# Side-chain replacements in an antibody Fv designed against a HEAT repeat protein

The target was a HEAT repeat domain-containing protein from Enterobacterales.

Target sequence: MSTTAISRLVDLTRDTNNDVKTAAIYALGESGYKTTATISRLTDLTRDINNDVKIAAIKALGRILRPDTATH

Starting Fv: VH: QVQLVQSGAEVKKPGASVKVSCKASGYTNDSYLMNWMRQAPGQGLEWMGWINVLLRVAKYADKFQGRVTFTLDTSISTAYMELSRLRSDDTAVYYCARLELETLAGLQYWGQGTLVTVSS VL: DVVMTQSPLSLPVTLGQPASISCRSSQSLLDVLGDNLLHWYLQKPGQSPQLLIYKASNRASGVPDRFSGSGSGTDFTLKISRVEAEDVGVYYCMQTFVLPFTFGQGTKLEIK

Backbone model:
């Protein structure tokens, strides 16, 4: 996924619509793009008032911070 | 303002473990990475890893994977670094330092350092 | 891993003269938010490192204005306009863009 697409997804995590936020969060998780900026944004989103957003952020961080294993 | 105060110097034998504490004081939030570095005598700084204080998730540099563990006691605002199976080349000053996630503005707050000496 | 290469590694300077330290990274440190996640530290003799410059060009609180940082992407510079005795120590660049975080080798600044 391009850095332009990642940048747009990060911006969409600030959307006022929780469905849009949640979709952007899941897409960031799937991208595997694990820079400090994405970790920072997703960490902040785990404190969101909306439970769907919170759950999405937790899942995305689980994907991004998961150790890579060759036996998988 | 945040101050980081580390535990005192330690002398250990090869094969032992050491646990260094890093206590935060002042107004703090929990949205930060507590980083651990070390510096062998006359050498440069070496990053050991961090723990995300909000999520309680740690990432370790490959060199230390399997020997180091980062933990937290948030009730006393204290982070810990435990290094096991010590060798003489683990002799170093160990530092904690915070990276604030809201700003990502570098390691603004550093502990004073903890000398760990490993000798037979 | 991102390799951080400092030059020079030893920097003797006459008091009052300018000094310049280079830091180069093996990949771009420019994040998607437009910040270079490259920072400069000074470790004075017997002390912990202290933050001088964050995000390539921003002076940390309490740091004298004779210190400045510049650069973007892979090539960064720390400048001291007029070196003072208290500037003696080892200067490190550090990237926090990706894991693992990495430091340059250090530049030892001495008064000659």
């Amino acid at each position: 996924m391009s850095t332009t697409a990642i940048s747009r997804l990060v911006d969409l995590t600030r959307d006022t619509n929780n469905d849009v936020k949640t979709a952007a969060i899941y897409a960031l998780g799937e991208s595997g793009y694990k820079t400090t900026a994405t970790i920072s944004r997703l960490t902040d989103l785990t404190r969101d008032i909306n439970n769907d957003v919170k759950i999405a952020a937790i899942k995305a961080l689980g994907r991004i911070l998961r150790p890579d294993t060759a036996t998988h | 303002q945040v101050q980081l105060v580390q535990s005192g110097a330690e002398v250990k034998k090869p094969g032992a473990s050491v646990k260094v504490s890093c206590k935060a004081s002042g107004y703090t939030n929990d949205s930060y990475l507590m980083n651990w570095m070390r510096q062998a005598p006359g050498q440069g700084l070496e990053w050991m890893g961090w723990i995300n204080v909000l999520l309680r998730v740690a990432k370790y540099a490959d060199k230390f994977q399997g020997r180091v563990t980062f933990t937290l006691d948030t009730s006393i605002s204290t982070a810990y670094m435990e290094l096991s199976r010590l060798r003489s080349d683990d002799t170093a000053v160990y530092y904690c330092a915070r990276l604030e996630l809201e700003t990502l503005a570098g390691l603004q707050y550093w502990g004073q350092g903890t000398l760990v000496t490993v000798s037979s | 891993d991102v390799v951080m290469t400092q030059s020079p590694l030893s920097l003797p300077v006459t008091l009052g003269q300018p000094a310049s330290i280079s830091c180069r990274s093996s990949q771009s440190l420019l994040d998607v938010l437009g910040d270079n996640l490259l920072h400069w530290y000074l470790q004075k003799p017997g002390q912990s490192p202290q933050l001088l410059i964050y995000k390539a060009s921003n002076r940390a609180s309490g740091v004298p204005d004779r210190f400045s940082g510049s650069g973007s992407g892979t090539d960064f510079t720390l400048k001291i306009s007029r070196v003072e005795a208290e500037d003696v120590g080892v200067y490190y660049c550090m990237q926090t863009f990706v894991l693992p975080f990495t430091f340059g080798q250090g530049t030892k600044l001495e008064i000659k």

All structures and outcomes described here were predicted by computation, and none was measured experimentally.

## 1. L:F101Q

The first variant placed glutamine at L:F101, a CDR-L3 residue that grazed target T36. (H: and L: mark the binder's heavy and light chains, target residues have no prefix, and each chain is numbered sequentially.) It ranked far worse than the starting design, which remained the incumbent. No binding mode could be modelled reliably, suggesting that the ring mattered more than its marginal contact implied.

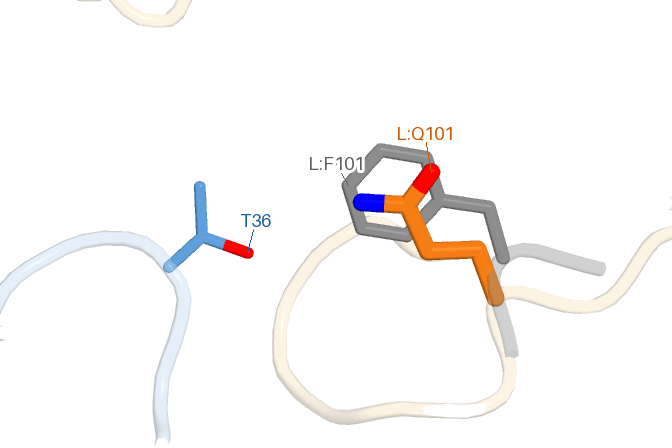
L:F101Q beside target T36, with the old side chain in gray, the new one in orange and the target in blue. Here and below, any dashes link polar atoms that lie close in one sampled model; the discussion ignores those that don't recur across predictions.

## 2. L:F101L

Leucine was next tried in place of the same phenylalanine at the edge of T36. The result was a large predicted loss, and the placement of the Fv was again uncertain. Hydrophobicity alone was apparently no substitute for the size or flatness of the ring.

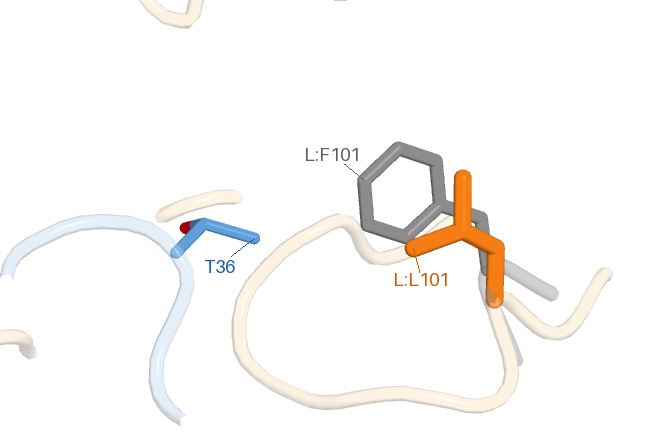
L:F101L next to target T36.

## 3. L:F97W + L:F101I

This variant combined isoleucine at L:F101, near T36, with tryptophan at L:F97, which lay against T35 and hydrogen-bonded to T36 through its backbone. The pair was computed to be strongly unfavorable and gave no dependable complex. Removal of the L:F101 ring could have accounted for this, so the effect of the tryptophan remained unknown.

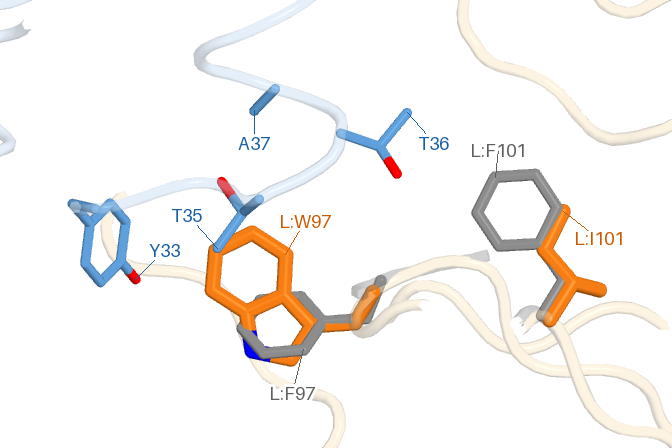
L:F97W + L:F101I laid onto the incumbent's pose, with target Y33, T35, T36 and A37.

## 4. H:L55N

In CDR-H2, H:L55 rested against T43, T46 and L61. With asparagine there, the Fv was predicted to bind much more weakly, and its new contacts could not be assigned. The two side chains are similar in size, so a polar amide probably suited this patch of threonine methyl groups and leucine poorly.

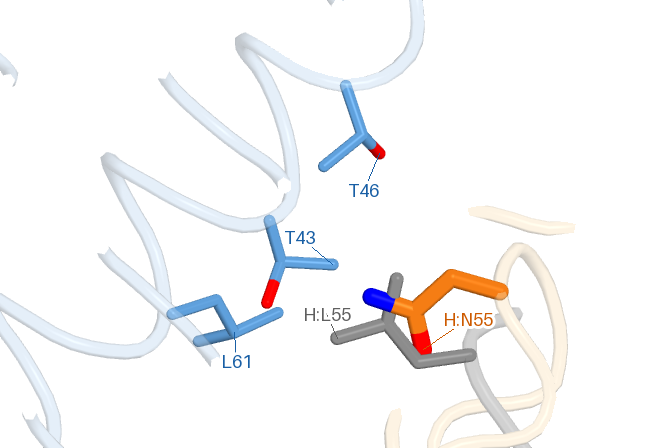
H:L55N with target T43, T46 and L61.

## 5. H:E102P

Proline replaced H:E102, a CDR-H3 residue with no persistent target contact. The variant ranked better and became the incumbent. The proline only brushed S40, while neighboring H:L101 lost its backbone hydrogen bond to that serine. These contacts did not explain the gain, although proline may have restricted the loop to a useful shape.

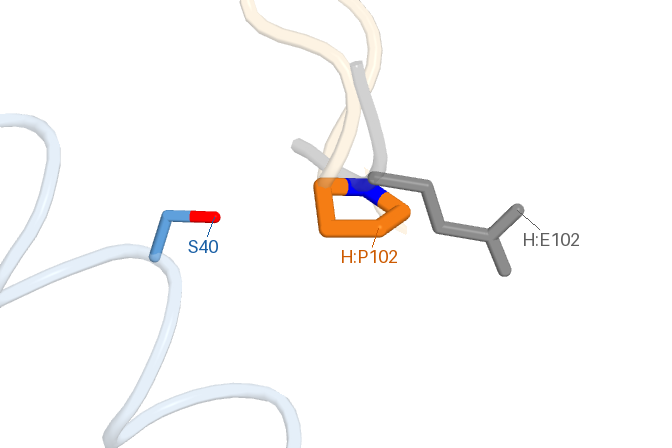
H:E102P near target S40.

## 6. H:S31K + H:A105R

Lysine replaced H:S31 in CDR-H1, which lightly touched T43 and R47, and arginine replaced H:A105 in CDR-H3, which had no regular partner on the target. The ranking was essentially unchanged, and neither replacement was kept. H:K31 formed a salt bridge with D44, whereas H:R105 found no lasting contact. The cost of desolvating the charges may have offset the bridge, or the two replacements may have cancelled.

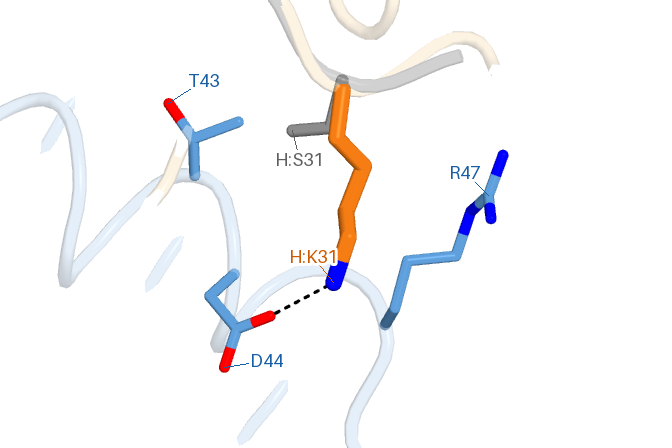
H:S31K with target T43, D44 and R47.

## 7. H:L104Q

H:L104 of CDR-H3, seated against T36, A37 and S40, was changed to glutamine. A large predicted loss followed, with no well-defined arrangement of the complex. These small target residues probably offered a shallow helical surface that leucine could cover more readily than an amide needing hydrogen-bond partners.

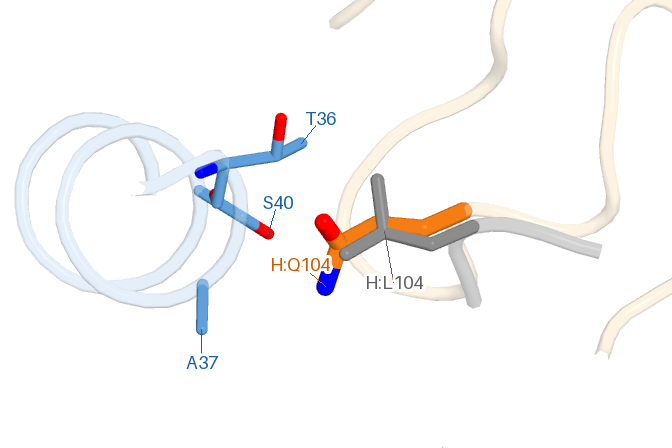
H:L104Q with target T36, A37 and S40.

## 8. L:V32Y

Tyrosine was introduced at L:V32 in CDR-L1, which contacted I6, S7 and Y33 and made a backbone hydrogen bond to S7. The replacement was computed to be about neutral, so valine stayed. The tyrosine lay instead against V10 and A37 and hydrogen-bonded to the A37 backbone, apparently exchanging one set of contacts for another of similar worth.

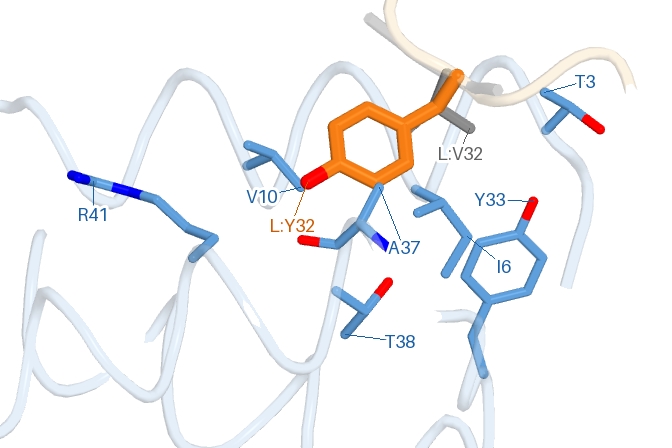
L:V32Y among target residues including I6, V10, Y33 and A37.

## 9. L:L33E

The adjacent L:L33, in only glancing contact with V10 and A37, became glutamate. This was a predicted gain, and it joined H:E102P in the incumbent. L:E33 formed a salt bridge with R14, so the benefit plausibly came from turning an underused hydrophobic side chain into a complementary charge.

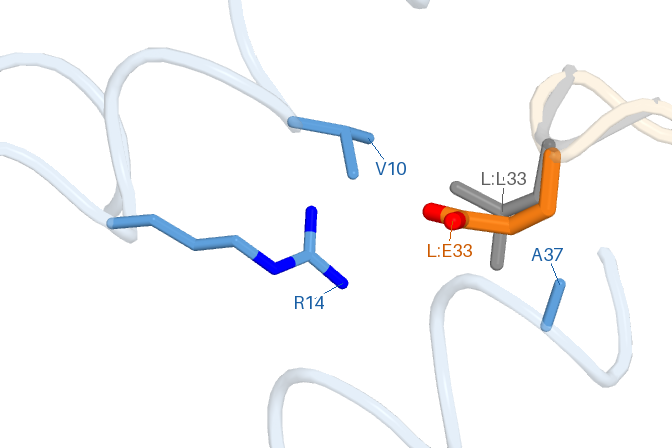
L:L33E with target V10, R14 and A37.

## 10. L:F101Y

In the new incumbent, L:F101 sat against T36, and this variant replaced it with tyrosine. The two designs ranked about equally, and the incumbent stood. L:Y101 preserved the packing and added a hydrogen bond to T36. Set beside the glutamine and leucine results, this suggested that the aromatic ring was the important feature and that the hydroxyl added little by itself.

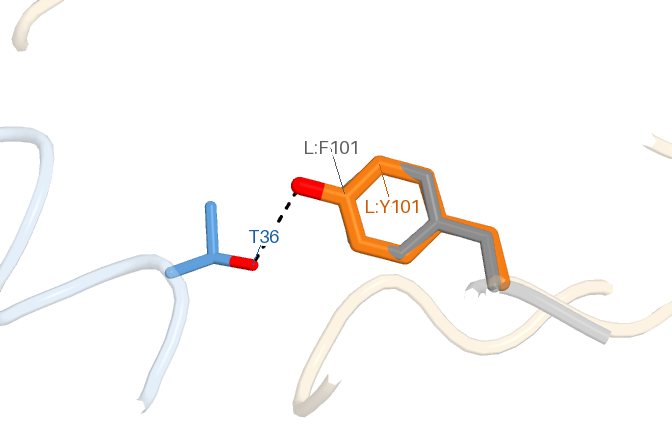
L:F101Y beside target T36.

## 11. L:L37F + L:F101Y

The same replacement of the ring against T36 was paired with phenylalanine at L:L37, a CDR-L1 residue that skimmed T36. The combination was computed to be favorable, and both replacements were carried forward.

L:Y101 again packed against and hydrogen-bonded to T36, while L:F37 only just reached A37. Elsewhere, H:W50 met I39, L:V32 gained a backbone hydrogen bond to Y33, and L:E33 approached the like-charged D11. Contacts of H:L55 with L61 and of L:D31 with A37 disappeared. Because the tyrosine alone had been neutral, L:L37F appeared to make the difference, either independently or in concert with it, perhaps by adjusting how the loops sat on the target.

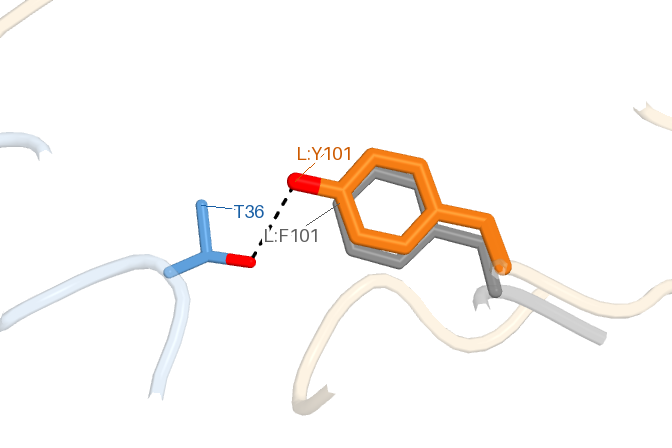
L:F101Y, as part of the double replacement, beside target T36.

## 12. H:N52F

Phenylalanine replaced H:N52 of CDR-H2, a hydrogen-bond partner of T43. The variant was predicted to bind more weakly than the incumbent. The ring packed against T43 and L65, but the hydrogen bond was gone, H:L54 lost contact with T43 and R47, and H:L55 left T43. Although H:L55 regained L61 and H:L101 recovered its backbone bond to S40, the bulky ring seemed to displace more useful contacts than it supplied.

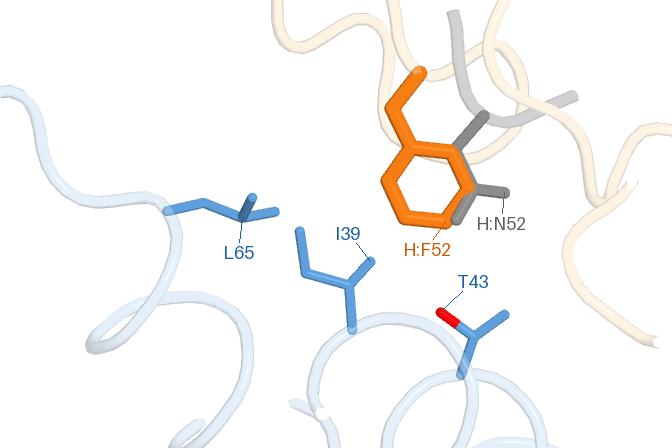
H:N52F with target I39, T43 and L65.

## 13. H:L54D + L:V32T

Aspartate replaced H:L54, which lay against T43 and R47, and threonine replaced L:V32, which now contacted T3, I6, S7 and Y33. Together they were expected to hurt binding and were not retained.

H:D54 kept T43 and formed a salt bridge with R47, while L:T32 lost T3 and the backbone hydrogen bond to Y33. In addition, H:L55 exchanged T43 for L61, H:L101 left S40, and L:E33 left V10. Reduced packing may have outweighed the new bridge, but the loss could not be assigned to either replacement.

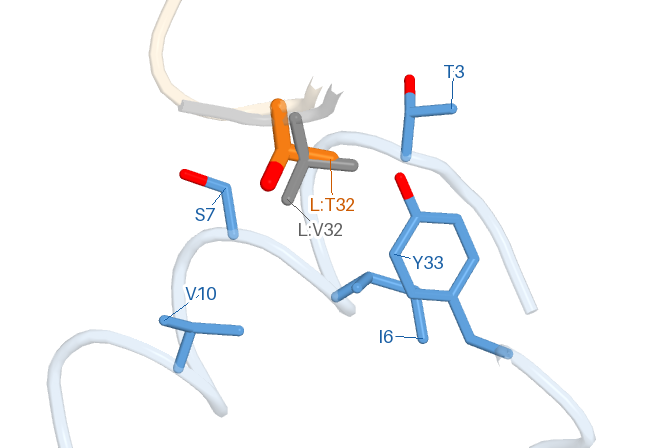
L:V32T with target T3, I6, S7, V10 and Y33.

## 14. L:Y101V

L:Y101, which both leaned on and hydrogen-bonded to T36, was shortened to valine. This variant ranked far below the incumbent, and no trustworthy pose emerged. The result reinforced the inference that this position needed an aromatic ring, possibly to brace the surrounding loops.

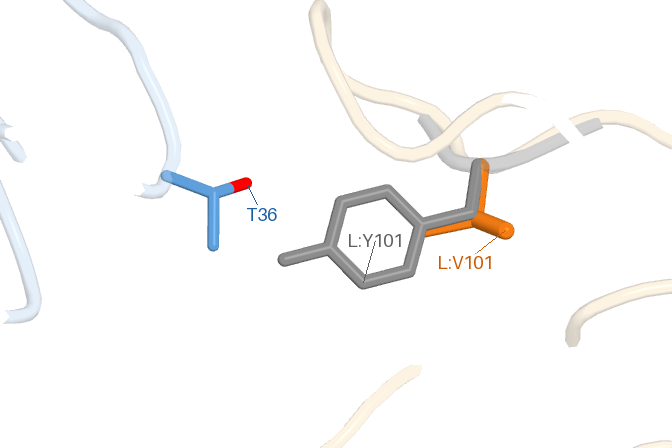
L:Y101V superimposed on the incumbent's pose, beside target T36.

## 15. H:K59D

Aspartate reversed the charge of H:K59, a CDR-H2 residue that lay along L65 and hydrogen-bonded to its backbone. The replacement was computed to be unfavorable, and lysine was retained. H:D59 made no sustained target contact, probably because it was too short and could not donate a hydrogen bond to a backbone carbonyl.

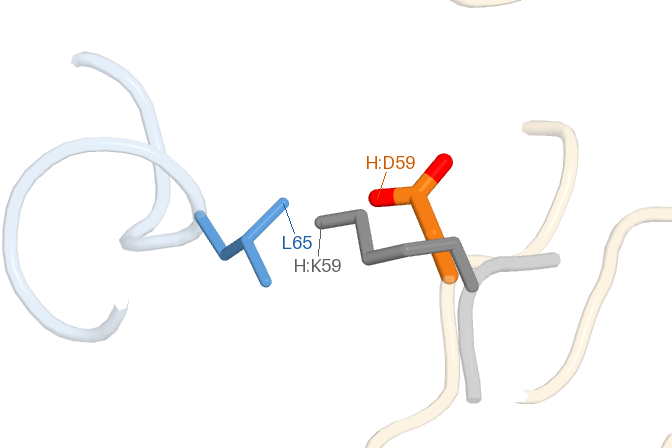
H:K59D near target L65.

## The final design and what the predictions favored

The best design was variant 11, carrying H:E102P + L:L33E + L:L37F + L:F101Y. It ranked far better than the starting Fv, and its interface was modelled with confidence.

Final Fv: VH: QVQLVQSGAEVKKPGASVKVSCKASGYTNDSYLMNWMRQAPGQGLEWMGWINVLLRVAKYADKFQGRVTFTLDTSISTAYMELSRLRSDDTAVYYCARLELPTLAGLQYWGQGTLVTVSS VL: DVVMTQSPLSLPVTLGQPASISCRSSQSLLDVEGDNFLHWYLQKPGQSPQLLIYKASNRASGVPDRFSGSGSGTDFTLKISRVEAEDVGVYYCMQTFVLPYTFGQGTKLEIK

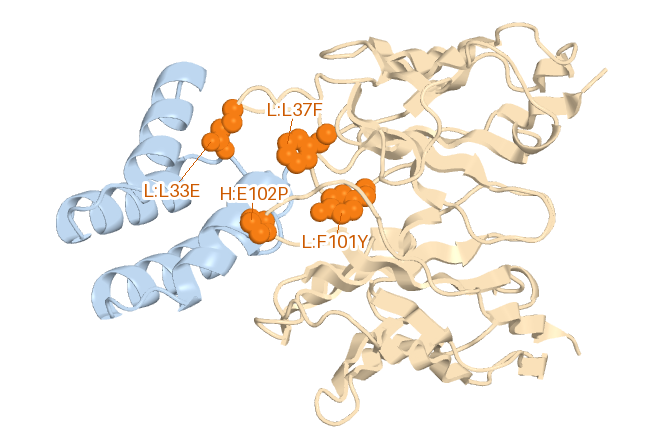
The final complex, with the target in pale blue, the binder in pale orange and side chains that differ from the start as orange spheres.

The predictions favored a binder that covered the target from T35 to R47 with mostly nonpolar side chains. The strongest preferences were for an aromatic ring at L:101 beside T36, leucine at H:104 over T36, A37 and S40, and leucine at H:55 against T43 and T46. Favored polar partners were a compact asparagine at H:52 for T43, lysine at H:59 for the L65 backbone, and glutamate at L:33 for R14. The H:D30 salt bridge to R47 and the backbone bonds from L:T96 and L:F97 to T36 also featured in the final interface, but were not tested in isolation.

Proline at H:102, and phenylalanine at L:37 alongside L:Y101, were expected to help despite little direct contact, while L:32 accepted valine or tyrosine. The predictions argued against nonaromatic residues at L:101, amides at H:55 or H:104, a bulky ring at H:52 and an acid at H:59. An added salt bridge or hydrogen bond did not by itself ensure a predicted gain, particularly where existing packing was lost.